Designing an antibody Fv against a probable RNA 2-phosphotransferase

This site on a probable RNA 2-phosphotransferase from Pirellulaceae poses a mixed chemical problem. Its helices set positively charged lysines and arginines among hydrophobic side chains, next to a largely polar loop. A binder has to cover the greasy parts while leaving the charged and polar groups with partners or access to water.

Target sequence: MIPLTNHPATEKPPVFRLGGMNKRLTRISKYLTFILRHAPQSIGLNLDADGFASVDELVSNANASGKSITVEQVHQVVAGHETPMFALSDDGQRIQAL

Starting Fv: VH: QVQLVQSGAEVKKPGSSVKVSCKASGYTFTDYNMHWVRQAPGQGLEWMGWILPYNGKTQYNEKFKGRVTITADKSTSTAYMELSSLRSEDTAVYYCARMGIDDSYWGQGTTVTVSS VL: DIQMTQSPSSLSASVGDRVTITCKASQNIFDFLAWYQQKPGKAPKSLISSLGSLQSGVPSRFSGSGSGTDFTLTISSLQPEDFATYFCQQDFPSPYTFGQGTKVEIK

Computed backbone of the complex, before any changes:
Amino acid sequence: MIPLTNHPATEKPPVFRLGGMNKRLTRISKYLTFILRHAPQSIGLNLDADGFASVDELVSNANASGKSITVEQVHQVVAGHETPMFALSDDGQRIQAL
Amino acid sequence: QVQLVQSGAEVKKPGSSVKVSCKASGYTFTDYNMHWVRQAPGQGLEWMGWILPYNGKTQYNEKFKGRVTITADKSTSTAYMELSSLRSEDTAVYYCARMGIDDSYWGQGTTVTVSS
Amino acid sequence: DIQMTQSPSSLSASVGDRVTITCKASQNIFDFLAWYQQKPGKAPKSLISSLGSLQSGVPSRFSGSGSGTDFTLTISSLQPEDFATYFCQQDFPSPYTFGQGTKVEIK
């Protein structure tokens, strides 16, 4: 689950434990971080001005290079970090690295 | 435990075809690309292609010029590699492998011998 | 396609020696380099997966280093069971390509 923001001054996003991610999800997180922060063009992925990419395009392009990831795994990675590392758009269809 | 179990050794004549199977267990078969890699005697490893069983998408090494066809049967968690128009140079051990972002797992290999 | 060049093609070493094997990519592959061990008559075994993680059950004497185009597999203290051929492999981008291998023989 992506941390939700609310305007109370003391509200903080939920802490997602890293223990919710196995070795596979941890490695997927490392890959997503690399692609979204450093090399989106290496898989032909385009980021918008705010650094967001389509989740479907990310998964499709990663798999076209043999990475074997799923949309469900991407969502699990976003939700699985104790400290948020990624954010989804309001409709859940786009992703950015934080 | 992830296991990939391949069909048995084959002896083939030039010009024929071979179809090797790879039955997967211990993971969600449809979530991972399945690769085929071969190794000629005394030689290195050569990537042949992959399939993503979820949607049947494939990519092939152009070296094989359309002689390779990779398929998957989701109901049996089994991938197949068919190599047609066999030549003596196709004599090799053929491996299936789950490769990608995760740890790699390899089948035991299938020896294909092409001789007249 | 990315060419992977290993060196040396073979080496002989004694038990306890530090062994290094190098792998050079024809273009930048960042950290997407894996290492495999293969013993005669057996399938390859993953030692170090792409992005540099040691695979479970692999002894800590195996380590990988490098980034970009130049990579090294190190065996810090060679053991008798380390007699094998070692391959590097890139997975960035597809298609996957392998080095030609380095045969390690124990004196």

Nothing here is measured in a lab: structures are computed, and each effect is judged by how a prediction model rates the interface. The prefixes H: and L: mark the binder's heavy and light chains, target residues have no prefix, and numbering is sequential along each chain. Each candidate is made from the baseline, the best design so far, and compared with it.

1. Mutating H:isoleucine 101 to leucine, in CDR-H3, is predicted to be beneficial and sets a new baseline. The starting Fv cannot be placed reliably on the target, whereas H:Leu101 nestles against Ile28, Tyr31 and Lys67 and hydrogen-bonds to Arg27 through its backbone. Because the side chains are isomers, the gain probably comes from shape: leucine branches farther from the backbone.

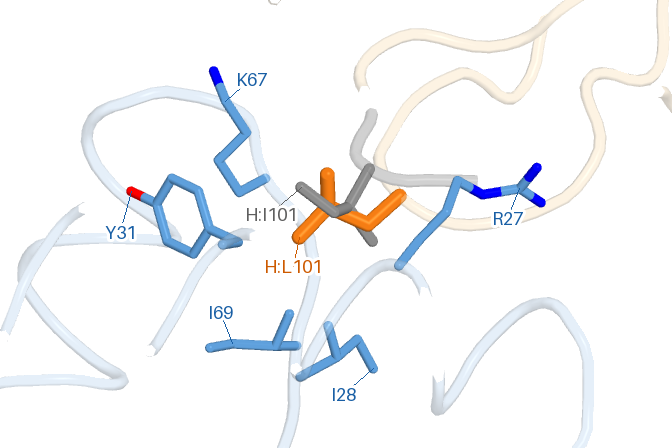
H:isoleucine 101 to leucine, with the old side chain gray, the new one orange, and target residues Arg27, Ile28, Tyr31 and Lys67 blue. Here and below, any dashes link polar atoms that lie close in one sampled model; the text counts only contacts that most of the models share.

2. H:leucine 101 to valine underperforms badly in silico. The defined fit against Ile28, Tyr31 and Lys67 gives way to an uncertain placement. Valine is shorter and, like isoleucine, branches close to the backbone, so it may fail to reach this patch.

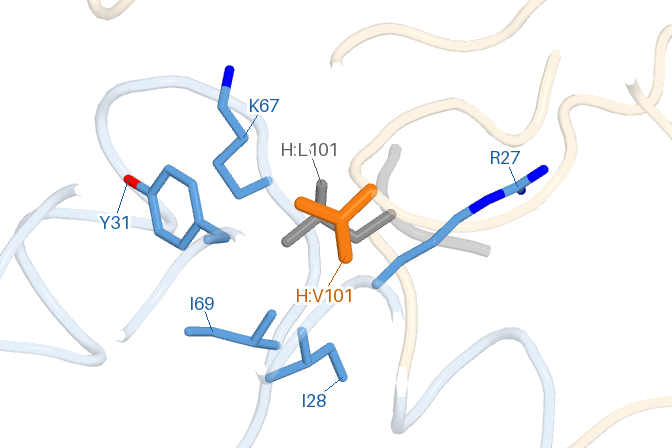
H:leucine 101 to valine, beside Ile28, Tyr31 and Lys67.

3. Combining H:aspartate 102 to glycine, in CDR-H3, with L:phenylalanine 30 to tyrosine, in CDR-L1, is predicted to be neutral, and the pair is not kept. The aspartate's salt bridge to Arg24 disappears. The glycine backbone bonds to Arg27, while that of H:Leu101 switches from Arg27 to the Lys67 backbone. Either ring at L:30 touches Phe34. Losses and gains may cancel.

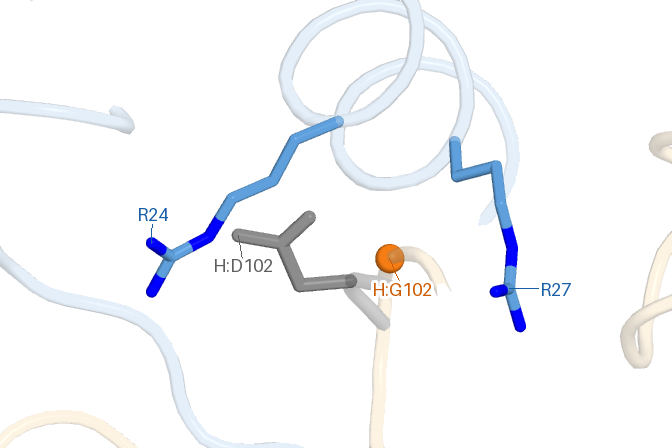
H:aspartate 102 to glycine, with Arg24 and Arg27.

4. H:leucine 101 to glutamate is predicted to be strongly deleterious, leaving no dependable model of the complex. Despite the positive charges nearby, leucine's neighbors include the hydrophobic Ile28 and Tyr31, and burying a carboxylate against them is probably costly.

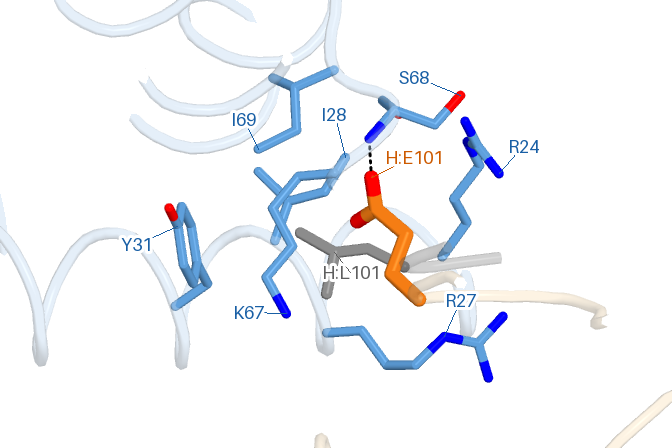
H:leucine 101 to glutamate, among Arg24, Arg27, Ile28, Tyr31 and Lys67.

5. With H:glycine 100 to isoleucine, also in CDR-H3, the candidate underperforms by a wide margin in silico. Glycine only grazes Gly66, yet the mutant cannot be positioned with confidence. A branched side chain may crowd the target loop or prevent a bend that glycine allows.

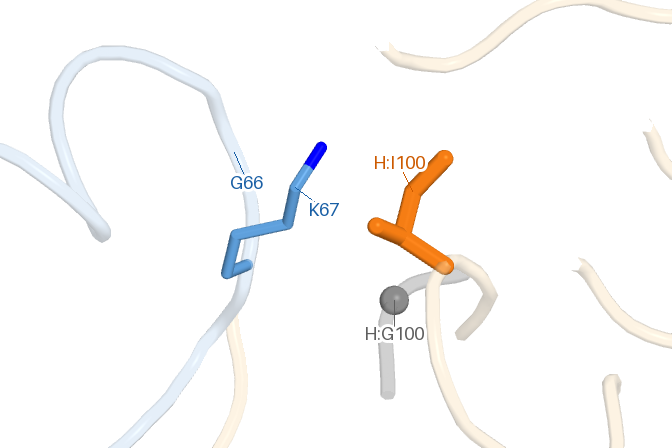
H:glycine 100 to isoleucine, near Gly66 and Lys67.

6. A strongly deleterious effect is predicted for L:phenylalanine 30 to leucine. The baseline's ring rests on Phe34, while the mutant has no reliable placement. Leucine may fit that surface poorly, although this alone does not show that a ring is required.

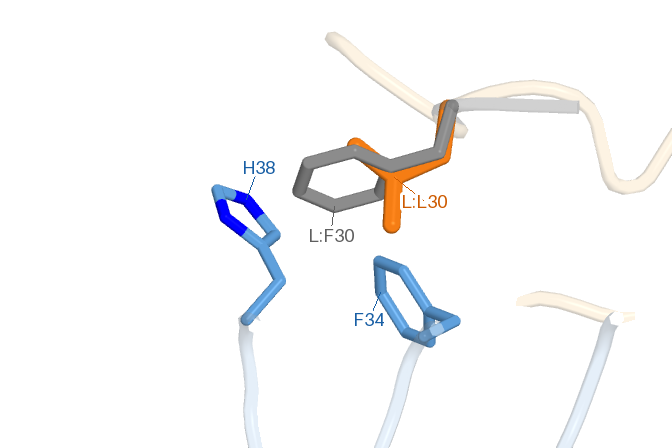
L:phenylalanine 30 to leucine, with the variant laid onto the earlier pose beside Phe34 and His38.

7. Together, L:phenylalanine 30 to tyrosine and L:glutamine 55 to glutamate, in CDR-L2, outperform the baseline in silico, and both are carried forward. Tyrosine keeps the Phe34 contact, and glutamate, like glutamine, only brushes Lys23 and Arg27. Elsewhere, H:Trp50 meets Ser65 and L:Asp91 gains a salt bridge to Lys67, while H:Asp31 leaves Thr70. Negative charge may suit the basic helix, but neither mutation can be credited alone.

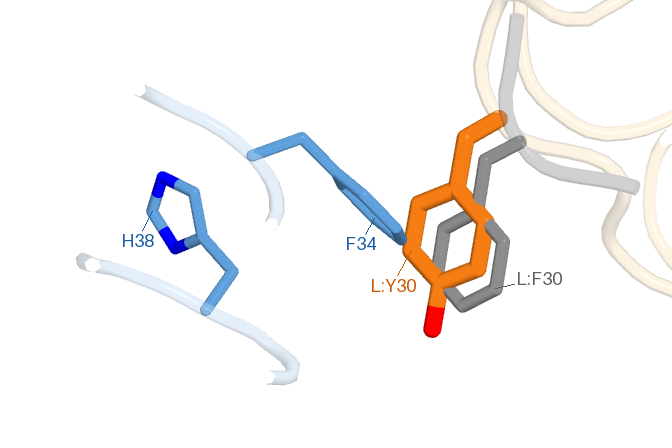
L:phenylalanine 30 to tyrosine, with Phe34 and His38.

8. H:asparagine 33 to histidine, in CDR-H1, is predicted to be highly beneficial and joins the baseline. Asparagine touches Gly66 and hydrogen-bonds to Ser68 through both backbone and side chain. Histidine preserves all this, adds a hydrogen bond to the Asn63 backbone, and lies against Asn63, Lys67 and Ser68. Its compact polar ring appears to cover more of the loop while still satisfying polar partners.

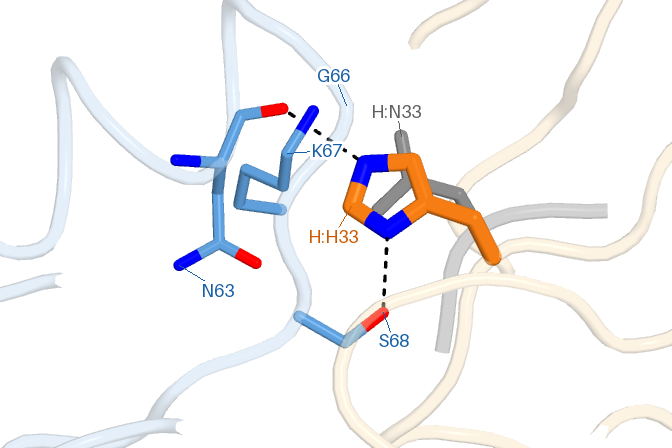
H:asparagine 33 to histidine, with Asn63, Gly66, Lys67 and Ser68.

9. Changing L:serine 53 to glutamate, in CDR-L2, makes little difference in silico, so serine stays. A glancing contact with Arg27 becomes closer, and a salt bridge forms with Lys30. The cost of stripping water from the charges may offset their attraction.

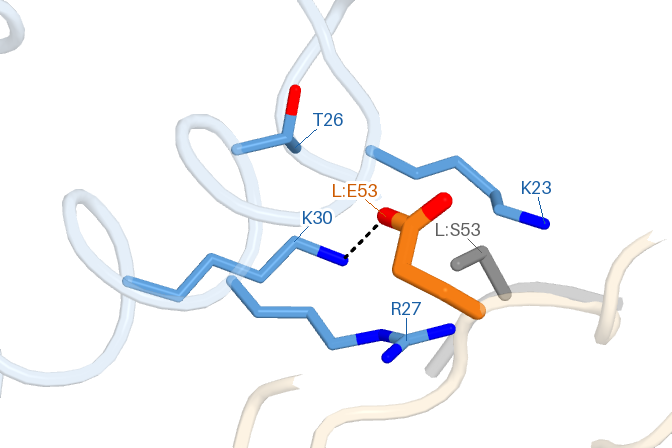
L:serine 53 to glutamate, with the old binder laid onto the new pose near Arg27 and Lys30.

10. The candidate pairing H:histidine 33 to tyrosine with H:leucine 52 to glutamate, in CDR-H2, underperforms severely in silico. Tyrosine stays on the loop but lacks histidine's side-chain hydrogen bonds and Lys67 contact, and glutamate gives up leucine's contact with Asn63. L:Tyr30 reaches Ala39, but packing is lost between H:Trp50 and Gly66, L:Ser49 and Arg27, and L:Phe92 and Phe34. Either mutation, or both, could be responsible.

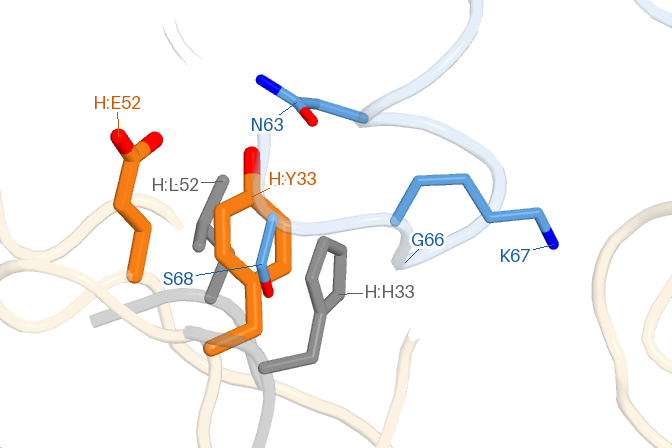
H:histidine 33 to tyrosine and H:leucine 52 to glutamate, with Asn63, Gly66, Lys67 and Ser68.

11. L:serine 49 to tyrosine, a framework mutation, is predicted to be deleterious. Tyrosine leans on Lys23 and Arg27 but forfeits serine's hydrogen bond to Arg27. L:Leu51 also loses its hold on Lys30, and L:Phe32 parts from Lys67, suggesting that the larger side chain pushes its neighbors off the target.

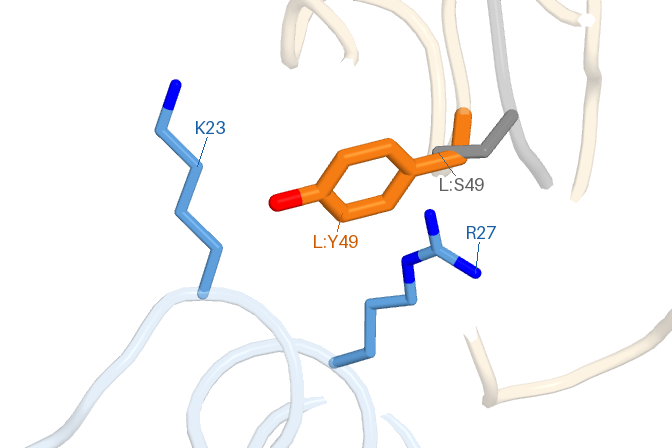
L:serine 49 to tyrosine, beside Lys23 and Arg27.

12. The prediction for L:phenylalanine 32 to leucine, in CDR-L1, is neutral, and phenylalanine remains. Leucine keeps the Phe34 contact but no longer reaches Tyr31 or Lys67. A new hydrogen bond from the H:Asp102 backbone to Arg27 may compensate.

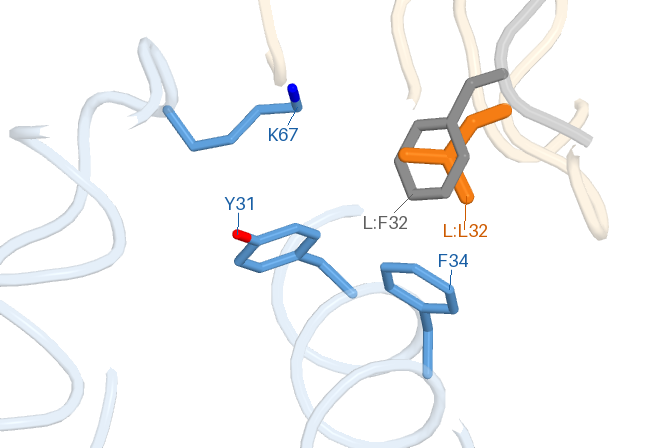
L:phenylalanine 32 to leucine, with Tyr31, Phe34 and Lys67.

13. L:tyrosine 30 to glutamine roughly matches the baseline in silico and is not adopted. Glutamine also lies against Phe34, so a ring seems dispensable here. The contacts do not explain why leucine fares so much worse in candidate 6, though that mutation starts from a different baseline.

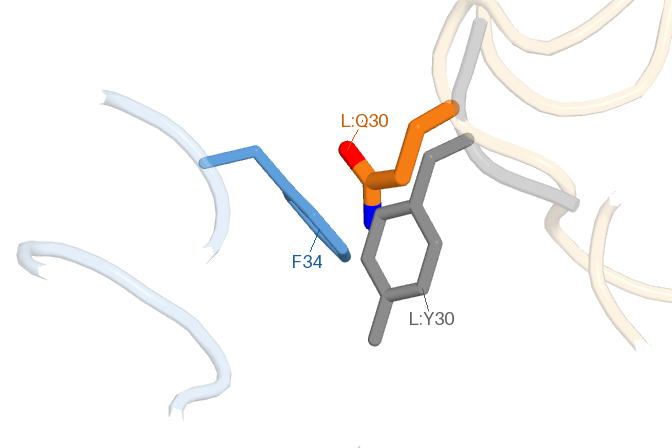
L:tyrosine 30 to glutamine, next to Phe34.

14. Mutating L:leucine 54 to tyrosine, in CDR-L2, is predicted to be neutral, leaving the baseline unchanged. Both residues hydrogen-bond to Lys23 through their backbone, which probably makes the side chain unimportant.

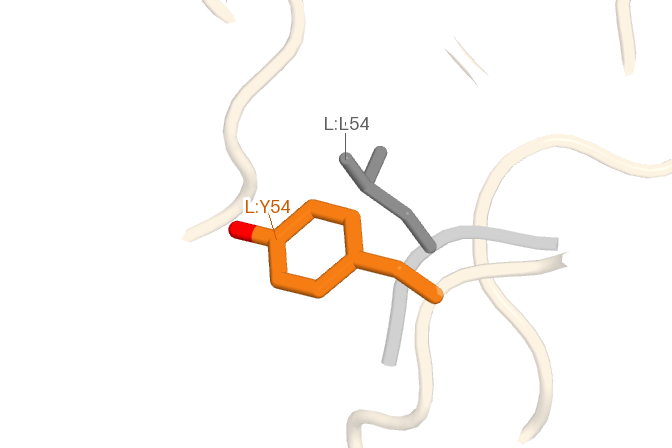
L:leucine 54 to tyrosine, with no target residue close enough to draw.

15. On its own, H:aspartate 102 to glycine outperforms the baseline in silico and is kept. In this baseline the aspartate touches Arg24 and forms a salt bridge with Arg27, while glycine merely skims both. The salt bridge from L:Asp91 to Lys67 also goes, so the contacts do not explain the gain. Glycine may relax the loop, though the neutral result of candidate 3 suggests that any benefit depends on context.

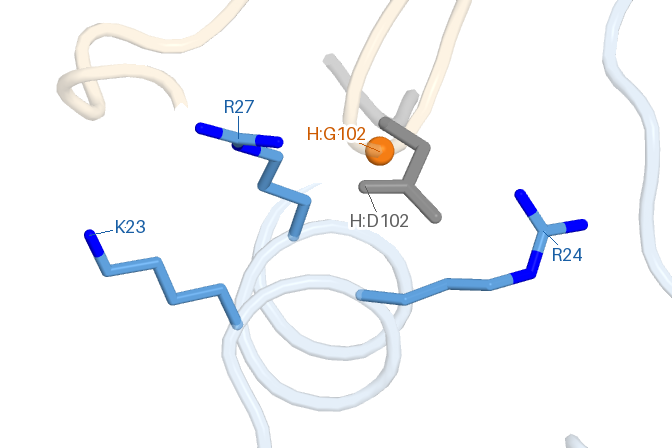
H:aspartate 102 to glycine, with Lys23, Arg24 and Arg27.

16. L:leucine 54 to phenylalanine comes out about level in silico and is set aside. The backbone keeps its bond to Lys23 and adds another to Arg27, and the residue now touches Leu4, Thr5 and Asn6. That terminal stretch of the target may be too mobile to offer much.

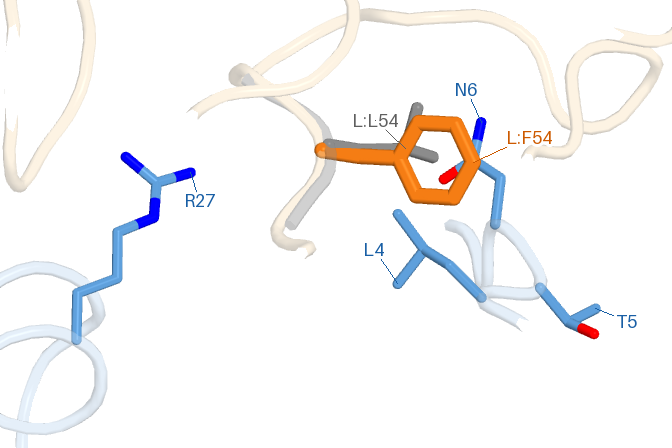
L:leucine 54 to phenylalanine, with the old binder laid onto the new pose near Leu4, Thr5, Asn6 and Arg27.

17. L:aspartate 91 to lysine, in CDR-L3, is predicted to be highly deleterious. The aspartate's backbone hydrogen-bonds to Lys67, whereas the mutant yields no trustworthy complex. A long, positive side chain probably repels or crowds Lys67.

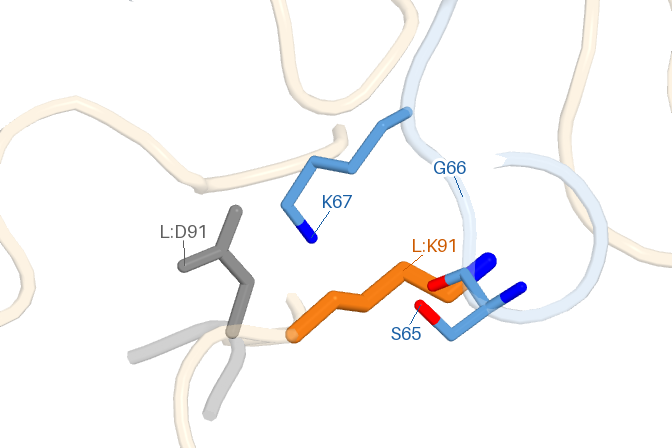
L:aspartate 91 to lysine, near Ser65, Gly66 and Lys67.

The best design overall is candidate 15, which carries H:His33, H:Leu101, H:Gly102, L:Tyr30 and L:Glu55. It far outperforms the starting Fv in silico, and its interface is predicted with confidence.

Final Fv: VH: QVQLVQSGAEVKKPGSSVKVSCKASGYTFTDYHMHWVRQAPGQGLEWMGWILPYNGKTQYNEKFKGRVTITADKSTSTAYMELSSLRSEDTAVYYCARMGLGDSYWGQGTTVTVSS VL: DIQMTQSPSSLSASVGDRVTITCKASQNIYDFLAWYQQKPGKAPKSLISSLGSLESGVPSRFSGSGSGTDFTLTISSLQPEDFATYFCQQDFPSPYTFGQGTKVEIK

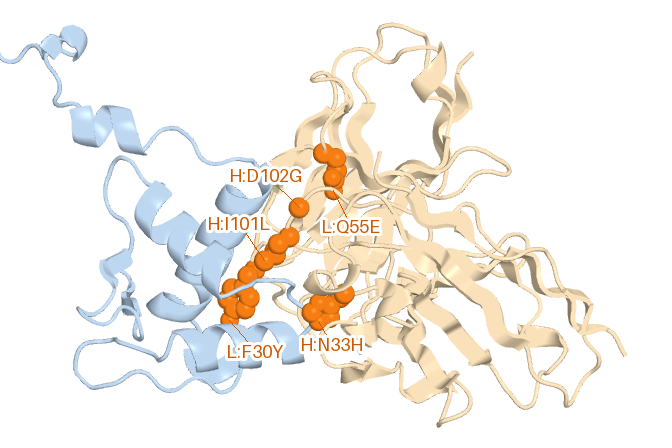
The final complex, with the target pale blue, the binder pale orange, and side chains that differ from the start as orange spheres.

Against this target, the predictions favor leucine at H:101 to fit Ile28, Tyr31 and Lys67, and histidine at H:33 to cover and hydrogen-bond with the stretch from Asn63 to Ser68, supported by H:Trp50, H:Leu52 and L:Tyr96. They prefer glycine on both sides of H:Leu101. Phe34 is covered by L:Tyr30, L:Phe32 and L:Phe92, with glutamine tolerated at L:30 and leucine at L:32. Arg27 is met by a small hydrogen-bonding serine at L:49 and a salt bridge from H:Asp103.

The predictions disfavor valine or glutamate at H:101, bulk at H:100 or L:49, leucine at L:30, lysine at L:91, and tyrosine at H:33 combined with glutamate at H:52. Extra contacts at L:53 and L:54 bring no clear gain. Although the site is rich in positive charge, the modelled interface seems to reward close fit and well-placed hydrogen bonds more consistently than added salt bridges.